Interviewer: A tyrosine stands out on the C-terminal helix of our target, ribosome-binding factor A from Alphaproteobacteria, and a 92-residue minibinder is modeled against it.

Target: MVNNFDYKINSKSKNNSTKSQRQLRVGEELRHLISNALLRESFYDQIIENNTITVTEVNVSPDLKNAKVYIMPLGGENKLEVLDSLNKSNGRIKKLISSNINLRQIPKLQFKIDETFEYAKKIENILQKIKK

Starting binder: SREPDRAFAEFDRLVAEILEGLARGMNLRQLRRAYRAMRRARAELERKGRRFLRELRGDPFEQGRVAREIREHRLGFEVLLNALEEMIEEAQ

The predicted pose of the binder on its target:
Amino acid sequence: MVNNFDYKINSKSKNNSTKSQRQLRVGEELRHLISNALLRESFYDQIIENNTITVTEVNVSPDLKNAKVYIMPLGGENKLEVLDSLNKSNGRIKKLISSNINLRQIPKLQFKIDETFEYAKKIENILQKIKK
Amino acid sequence: SREPDRAFAEFDRLVAEILEGLARGMNLRQLRRAYRAMRRARAELERKGRRFLRELRGDPFEQGRVAREIREHRLGFEVLLNALEEMIEEAQ
Repeated sequence: MVNNFDYKINSKSKNNSTKSQRQLRVGEELRHLISNALLRESFYDQIIENNTITVTEVNVSPDLKNAKVYIMPLGGENKLEVLDSLNKSNGRIKKLISSNINLRQIPKLQFKIDETFEYAKKIENILQKIKK
Repeated sequence: SREPDRAFAEFDRLVAEILEGLARGMNLRQLRRAYRAMRRARAELERKGRRFLRELRGDPFEQGRVAREIREHRLGFEVLLNALEEMIEEAQ
């Protein structure tokens, strides 16, 4: 069990949110299922089909009714277009993952761009200089 | 725990060595060796990452920090792997 000091430090990380083990488990399961759906299924959407989309993290609300799905298109291109297409495909994504998750209700999905990928951006910038 | 940070430092050294080599110029044999090394690092990142997160279940603050480091390295590895694959295809 985390002591009071460790709990206070944890409560300040990630916008002072508190996460239970169930939230973490459901979030990781959703990340896996959404990643597989994006990799293996057809969405009849050229933006989704033509971009490699990484699901970086899934944050589930304490009541398990909402999930923020953080994504990054590989290479960091077409972020807004990919985000729009994923939000338009929200219902299909929920349908595709519903058969593989043991929850009474699938959380409402909100796709977000992960704006915190500094390491990958640093690598990409170095590679661009090398290729020139 | 210091173990996750040591693992990430090892990954960072490998990435830095490969980027430095690319800046000096790599032949096809060197590109293929770097690509294989990065594929192994990707597999190791996921394997060690799962273990680290499991071991940190009792410490949500540290678990969150390590989860973020795993995510950052995962994407960085994919960027580098794709670049190496393209360079190998161009050199063949």

How do they meet?

Designer: That residue is the target's Tyr119, followed along the helix by hydrophobic Ile123, Ile126, Leu127 and Ile130. The binder covers them with its first and third helices and also reaches the target's acidic Glu57 and Asp114. Every structure and binding outcome here is a prediction from a modeled interface, with nothing measured. Each variant is compared with the parent sequence, the best binder so far.

Interviewer: What does L19F+E86A do?

Designer: It is computed to be unfavorable. Leu19, on the binder's first helix, rests against target Ile126 and Leu127, while Glu86, on the third, forms a salt bridge with target Lys131. The variant cannot be placed reliably, so either the bulky ring or the lost charge could be responsible.

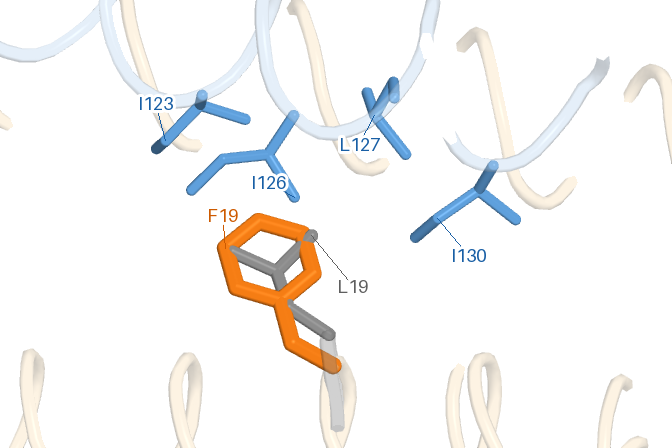
L19F near target Ile123, Ile126, Leu127 and Ile130, with the old side chain gray, the new one orange and target residues blue. In every panel, a dashed line is a polar contact in that particular model; some don't hold up in repeat predictions, and the text doesn't count them.

Interviewer: And L19E by itself?

Designer: That is computed to be strongly unfavorable, again without a dependable binding arrangement. A carboxylate against target Ile126 and Leu127 would probably give up water with no partner to compensate.

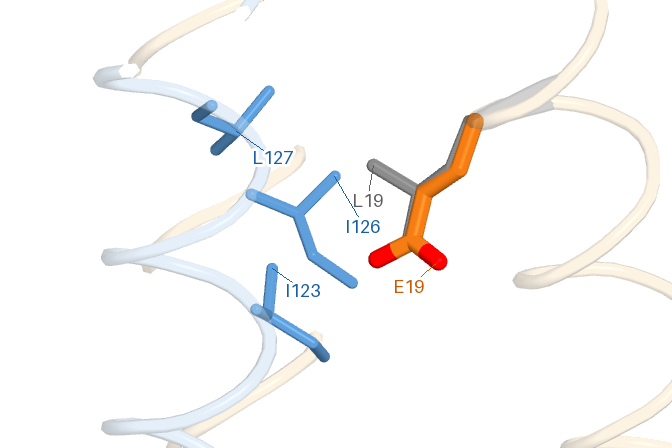
L19E beside target Ile123, Ile126 and Leu127.

Interviewer: What about E72Q, on the third helix?

Designer: It is computed to be strongly favorable and enters the parent sequence. Glu72 touches target Tyr119 and hydrogen-bonds to its backbone. Gln72 bonds instead to the backbone of target Glu115 and lies against Glu115 and Thr116. The binder shifts, its Leu75 gaining target Thr116 as its Leu80 loosens from target Leu127. A neutral amide plausibly suits this acidic neighborhood better.

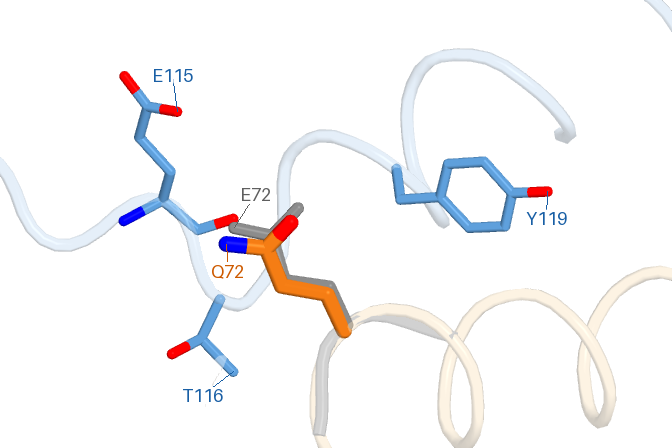
E72Q with target Glu115, Thr116 and Tyr119.

Interviewer: How does Q72D+L80V fare?

Designer: The pair is computed to be strongly unfavorable. Asp72 hydrogen-bonds to the target backbone from Glu118 to Ala120, and Val80 settles against target Ile123, which Leu80 only grazes. But the binder moves, breaking its Arg71 salt bridge to target Glu57 and its Phe61 and Leu75 contacts with target Asn66 and Thr116. Those losses may outweigh the new bonds.

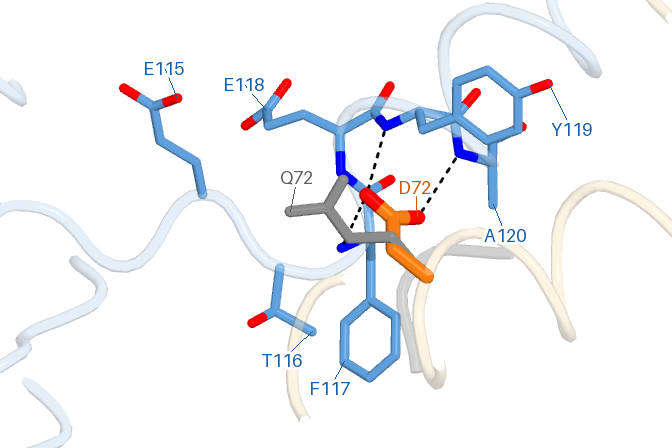
Q72D beside the target stretch from Glu115 to Ala120.

Interviewer: What happens with G64H?

Designer: It is computed to be neutral. Gly64, on the third helix, only brushes target Asn59. Histidine hydrogen-bonds to target Glu57 and meets Asn59 and Tyr70 on the strands, yet these additions bring no clear gain, so the parent sequence stays.

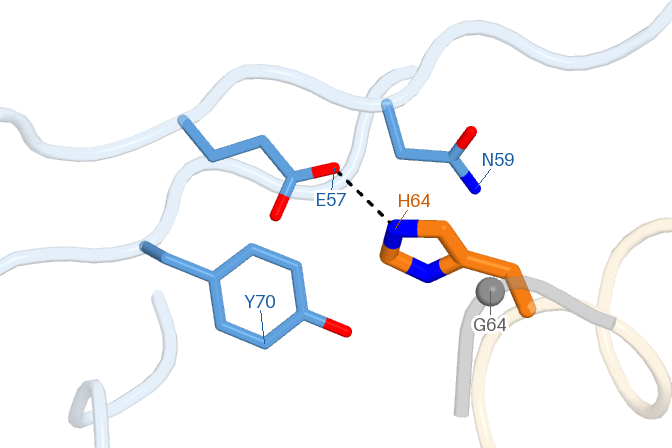
G64H with target Glu57, Asn59 and Tyr70.

Interviewer: And D5E?

Designer: This is computed to be neutral too. Neither acid makes a lasting target contact from the start of the first helix.

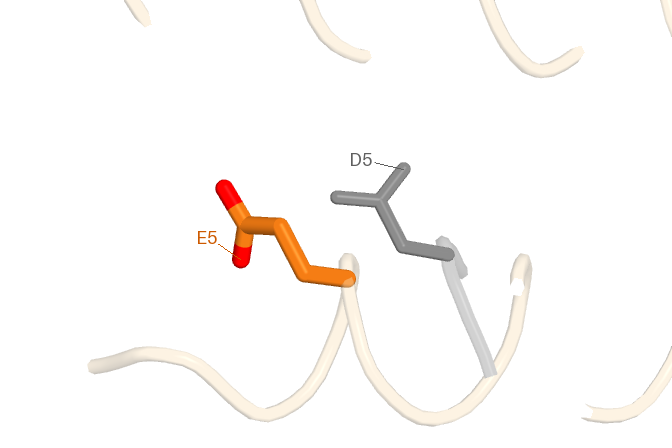
D5E, with no target residue near enough to draw.

Interviewer: Where does G76N+E86D lead?

Designer: To a variant computed to be strongly unfavorable, with no trustworthy placement. Binder Gly76 lightly touches target Tyr119, Ala120 and Ile123, and Glu86 now just skims target Lys131. Asparagine may crowd the meeting helices, though the shortened acid could also contribute.

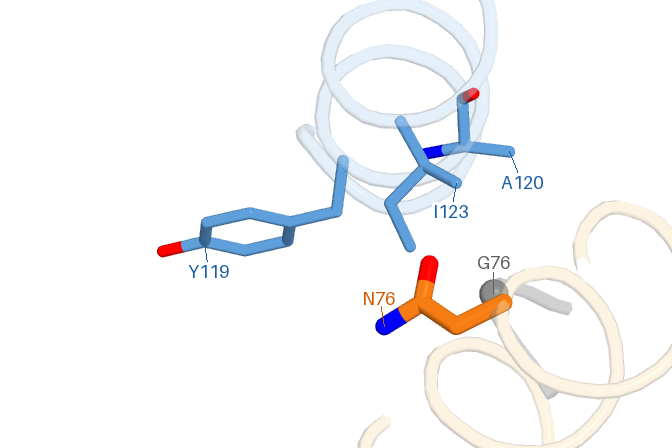
G76N facing target Tyr119, Ala120 and Ile123.

Interviewer: What about V15Q, on the first helix?

Designer: It is computed to be strongly unfavorable. Val15 sits against target Ile123, whereas glutamine hydrogen-bonds to target Tyr119. Binder Leu19 and Leu80 pick up Ile123, but Gln72 loses its hold on target Glu115. The new bond seems a poor trade for a hydrophobic side chain here.

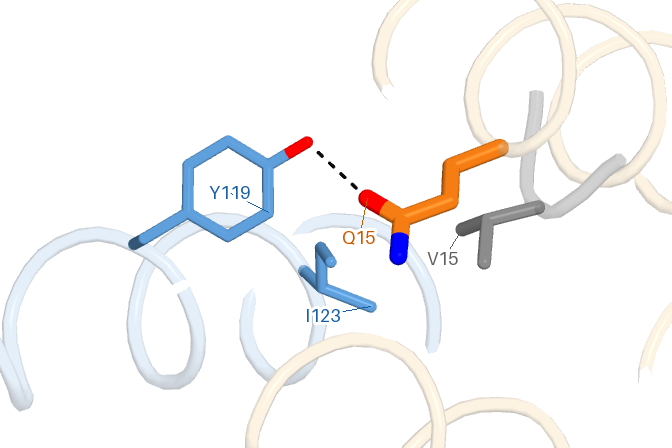
V15Q with target Tyr119 and Ile123.

Interviewer: How about L22F+F61L?

Designer: Together they are computed to be unfavorable. On the first helix, Phe22 meets target Leu127 more fully than Leu22 does. On the third, Phe61 spans target Asn59, Val60, Ser61, Asn66 and Lys68, while leucine keeps none of them consistently. Binder Ala83 also leaves target Leu127. Losing the broad aromatic contact is a plausible cause, but it is not isolated.

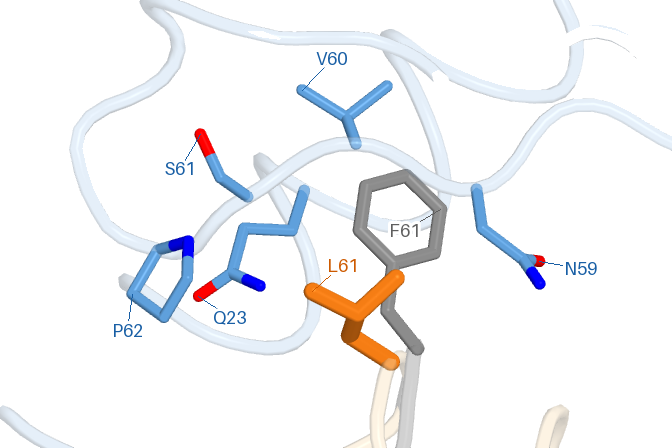
F61L near target Gln23, Asn59, Val60, Ser61 and Pro62.

Interviewer: What does D12E+E86Y do?

Designer: It is computed to be neutral. On the first helix, Glu12 still touches target Tyr119 but lacks Asp12's hydrogen bond, and Tyr86 finds no regular partner. Binder Leu19 and Gln72 gain contacts with target Ile123 and Tyr119. Neither that bond nor the acid at 86 looks essential.

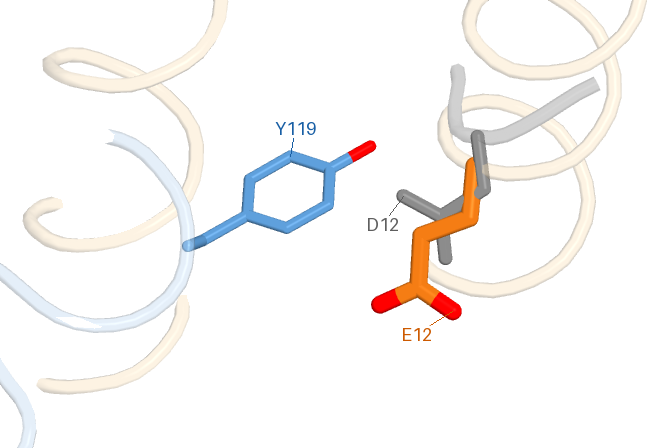
D12E beside target Tyr119.

Interviewer: And Q63Y+G64H?

Designer: This combination is computed to be favorable, and both mutations are carried forward. Gln63 has no consistent partner, but Tyr63 reaches Leu24 on an earlier target helix. His64 joins it there, also touching target Asn59 and hydrogen-bonding to Glu57. As the binder shifts, its Arg57, Pro60 and Arg71 gain target Leu24, Ser20 and Thr56, respectively, while its Asp12 and Phe61 lose some contacts. Since G64H alone is neutral, the tyrosine probably matters, perhaps by covering Leu24 together with the histidine.

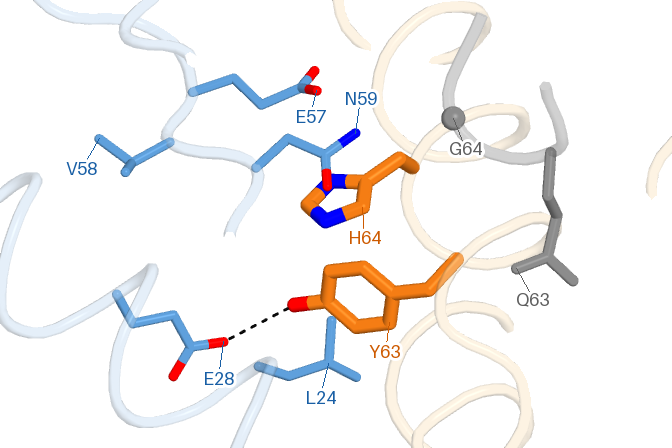
Q63Y+G64H with target Leu24, Glu28, Glu57, Val58 and Asn59.

Interviewer: What comes of V15L+R68K?

Designer: It is computed to be favorable and becomes the parent sequence. Leu15 keeps valine's contact with target Ile123 and extends to Tyr119. On the third helix, Lys68 gives up arginine's salt bridge to target Glu57, retains Thr116 and adds Tyr70, while binder Arg71 lies closer against Glu57. Fuller hydrophobic coverage may help, though the credit cannot be divided.

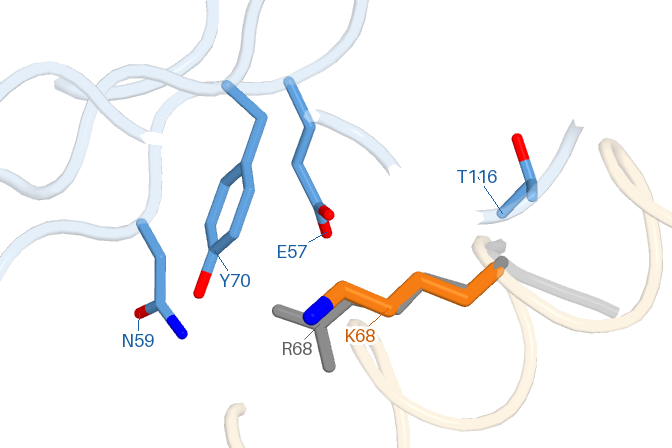
R68K with target Glu57, Asn59, Tyr70 and Thr116.

Interviewer: How does P60M+Y63F compare?

Designer: It is computed to be strongly unfavorable. Pro60, at the start of the third helix, meets target Ser20, Gln23 and Leu24; methionine drops Gln23. Phe63 does not maintain tyrosine's contact with Leu24, binder Arg57 and His64 leave it too, and the backbone hydrogen bond from binder Gly58 to target Ser20 disappears. Either mutation could be unsettling this cluster.

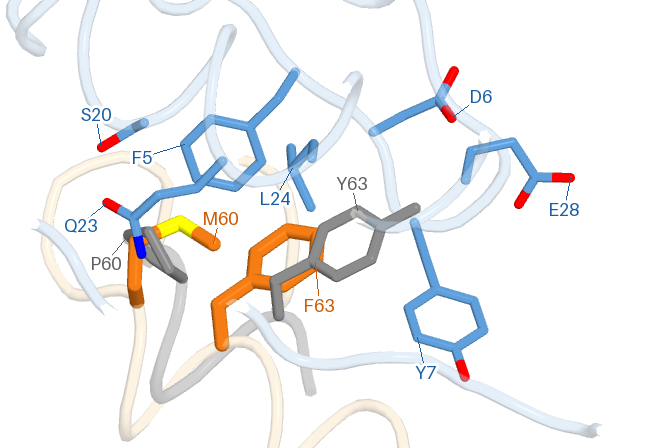
P60M+Y63F near target Ser20, Gln23, Leu24 and Glu28.

Interviewer: And H64S+G76M?

Designer: That pair is computed to be strongly unfavorable, and its position on the target is uncertain. Serine is probably too short to replace His64, which touches target Leu24 and hydrogen-bonds to Glu57 and Asn59. Methionine, meanwhile, adds bulk where Gly76 faces the target helix.

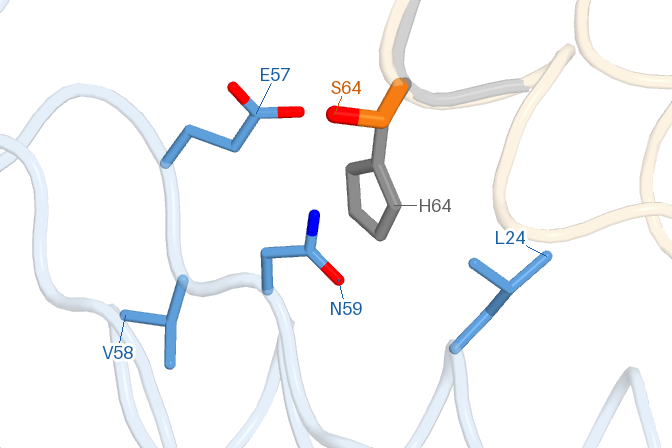
H64S with target Leu24, Glu57, Val58 and Asn59.

Interviewer: What about Q72G+V79I?

Designer: It is computed to be strongly unfavorable, with no convincing complex. Glycine removes the side chain now lying against target Thr116 and Tyr119, and may weaken the binder's helix. Isoleucine could overfill Val79's place among target Ala120, Ile123 and Glu124. Both explanations are tentative.

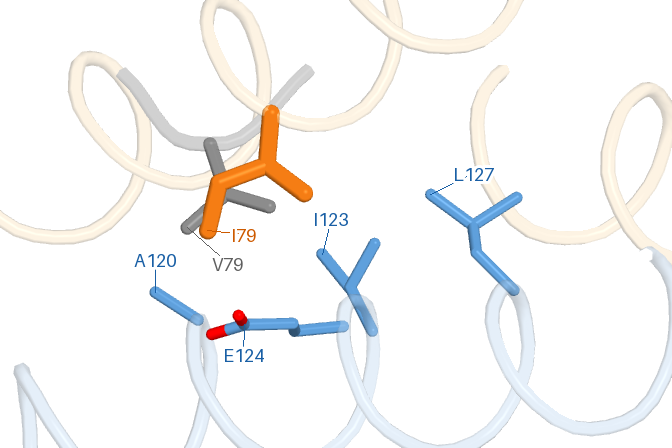
V79I with target Ala120, Ile123, Glu124 and Leu127.

Interviewer: And Y63L+Q72F?

Designer: This variant is also computed to be strongly unfavorable and has no reliable fit. It removes the binder ring covering target Leu24 and puts a rigid ring where glutamine meets target Thr116 and Tyr119. Shape may matter at both sites, but there are no dependable new contacts to judge by.

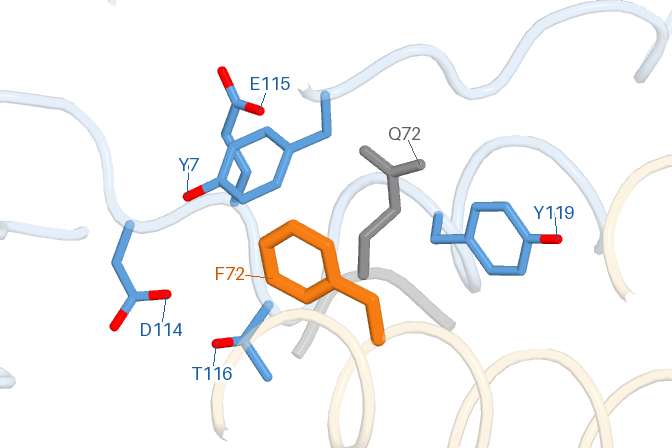
Q72F near target Tyr7, Asp114, Glu115, Thr116 and Tyr119.

Interviewer: What does P60T do?

Designer: It is computed to be neutral, leaving the parent sequence unchanged. Threonine preserves proline's contacts with target Ser20, Gln23 and Leu24, and the backbone hydrogen bond to Ser20 passes from binder Gly58 to Arg57. Another compact side chain apparently serves about as well.

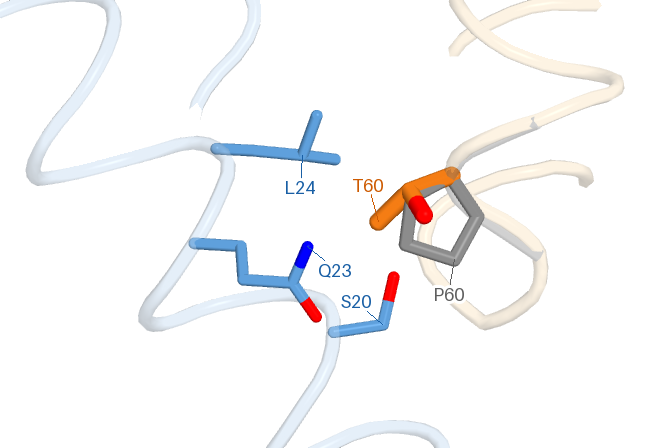
P60T with target Ser20, Gln23 and Leu24.

Interviewer: And P60H?

Designer: That one is computed to be strongly unfavorable. Histidine abandons proline's partners for target Asn59 and Pro62, hydrogen-bonding to Asn59 and the Val60 backbone. The binder shifts, its Arg57 and Tyr63 lose target Leu24, and its Gly58 loses target Ser20. The ring seems too large for the original niche, and new contacts by binder Asp12 and Phe61 do not compensate.

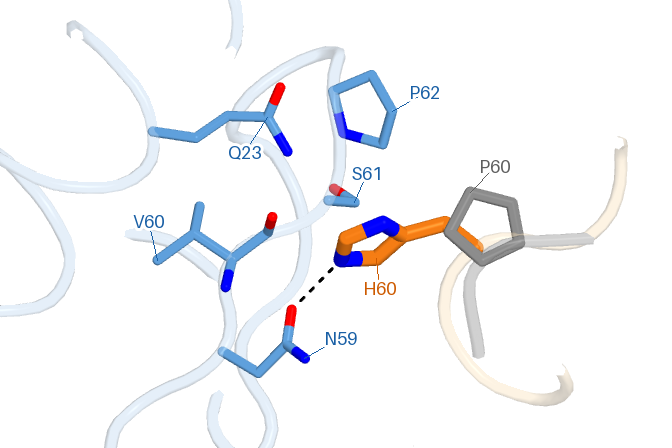
P60H near target Gln23, Asn59, Val60, Ser61 and Pro62.

Interviewer: Which design comes out best overall?

Designer: The one carrying V15L+Q63Y+G64H+R68K+E72Q. It is computed to be strongly favorable relative to the start, with a confidently modeled interface.

Final binder: SREPDRAFAEFDRLLAEILEGLARGMNLRQLRRAYRAMRRARAELERKGRRFLRELRGDPFEYHRVAKEIRQHRLGFEVLLNALEEMIEEAQ

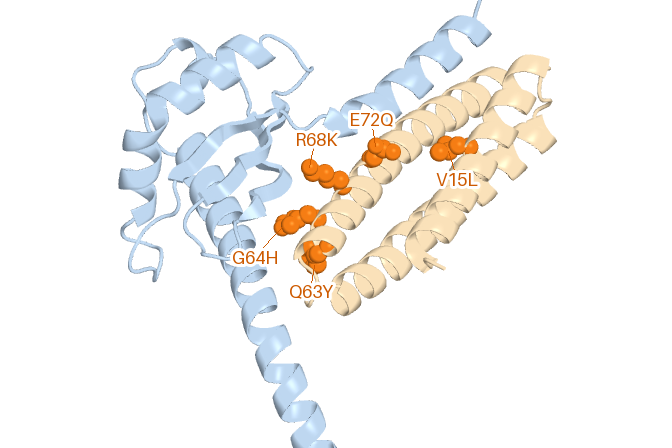
The final complex, with the target pale blue, the binder pale orange and side chains that differ from the start as orange spheres.

Interviewer: So what does this target want from a binder?

Designer: The predictions favor hydrophobic cover along its C-terminal helix, from Tyr119 to Ile130, supplied by binder Leu15, Leu19, Ala23, Val79, Leu80 and Ala83, with Leu75 on target Phe117. Near the target's acidic residues, they favor neutral Gln72 and positive Arg71, which pairs with target Glu57 and Asp114, alongside Lys68 against target Tyr70 and Thr116. Around target Leu24, they favor compact proline or threonine at binder position 60, with Tyr63 and a hydrogen-bonding His64.

They argue against charge at binder position 19, a polar amide at 15, an acid at 72 and a bulky ring at 60. Gly76 is safest left alone, although that evidence comes only from paired mutations, while positions 5, 12 and 86 look more forgiving. Extra hydrogen bonds are no guarantee of better predicted binding, especially when they come at the expense of existing contacts.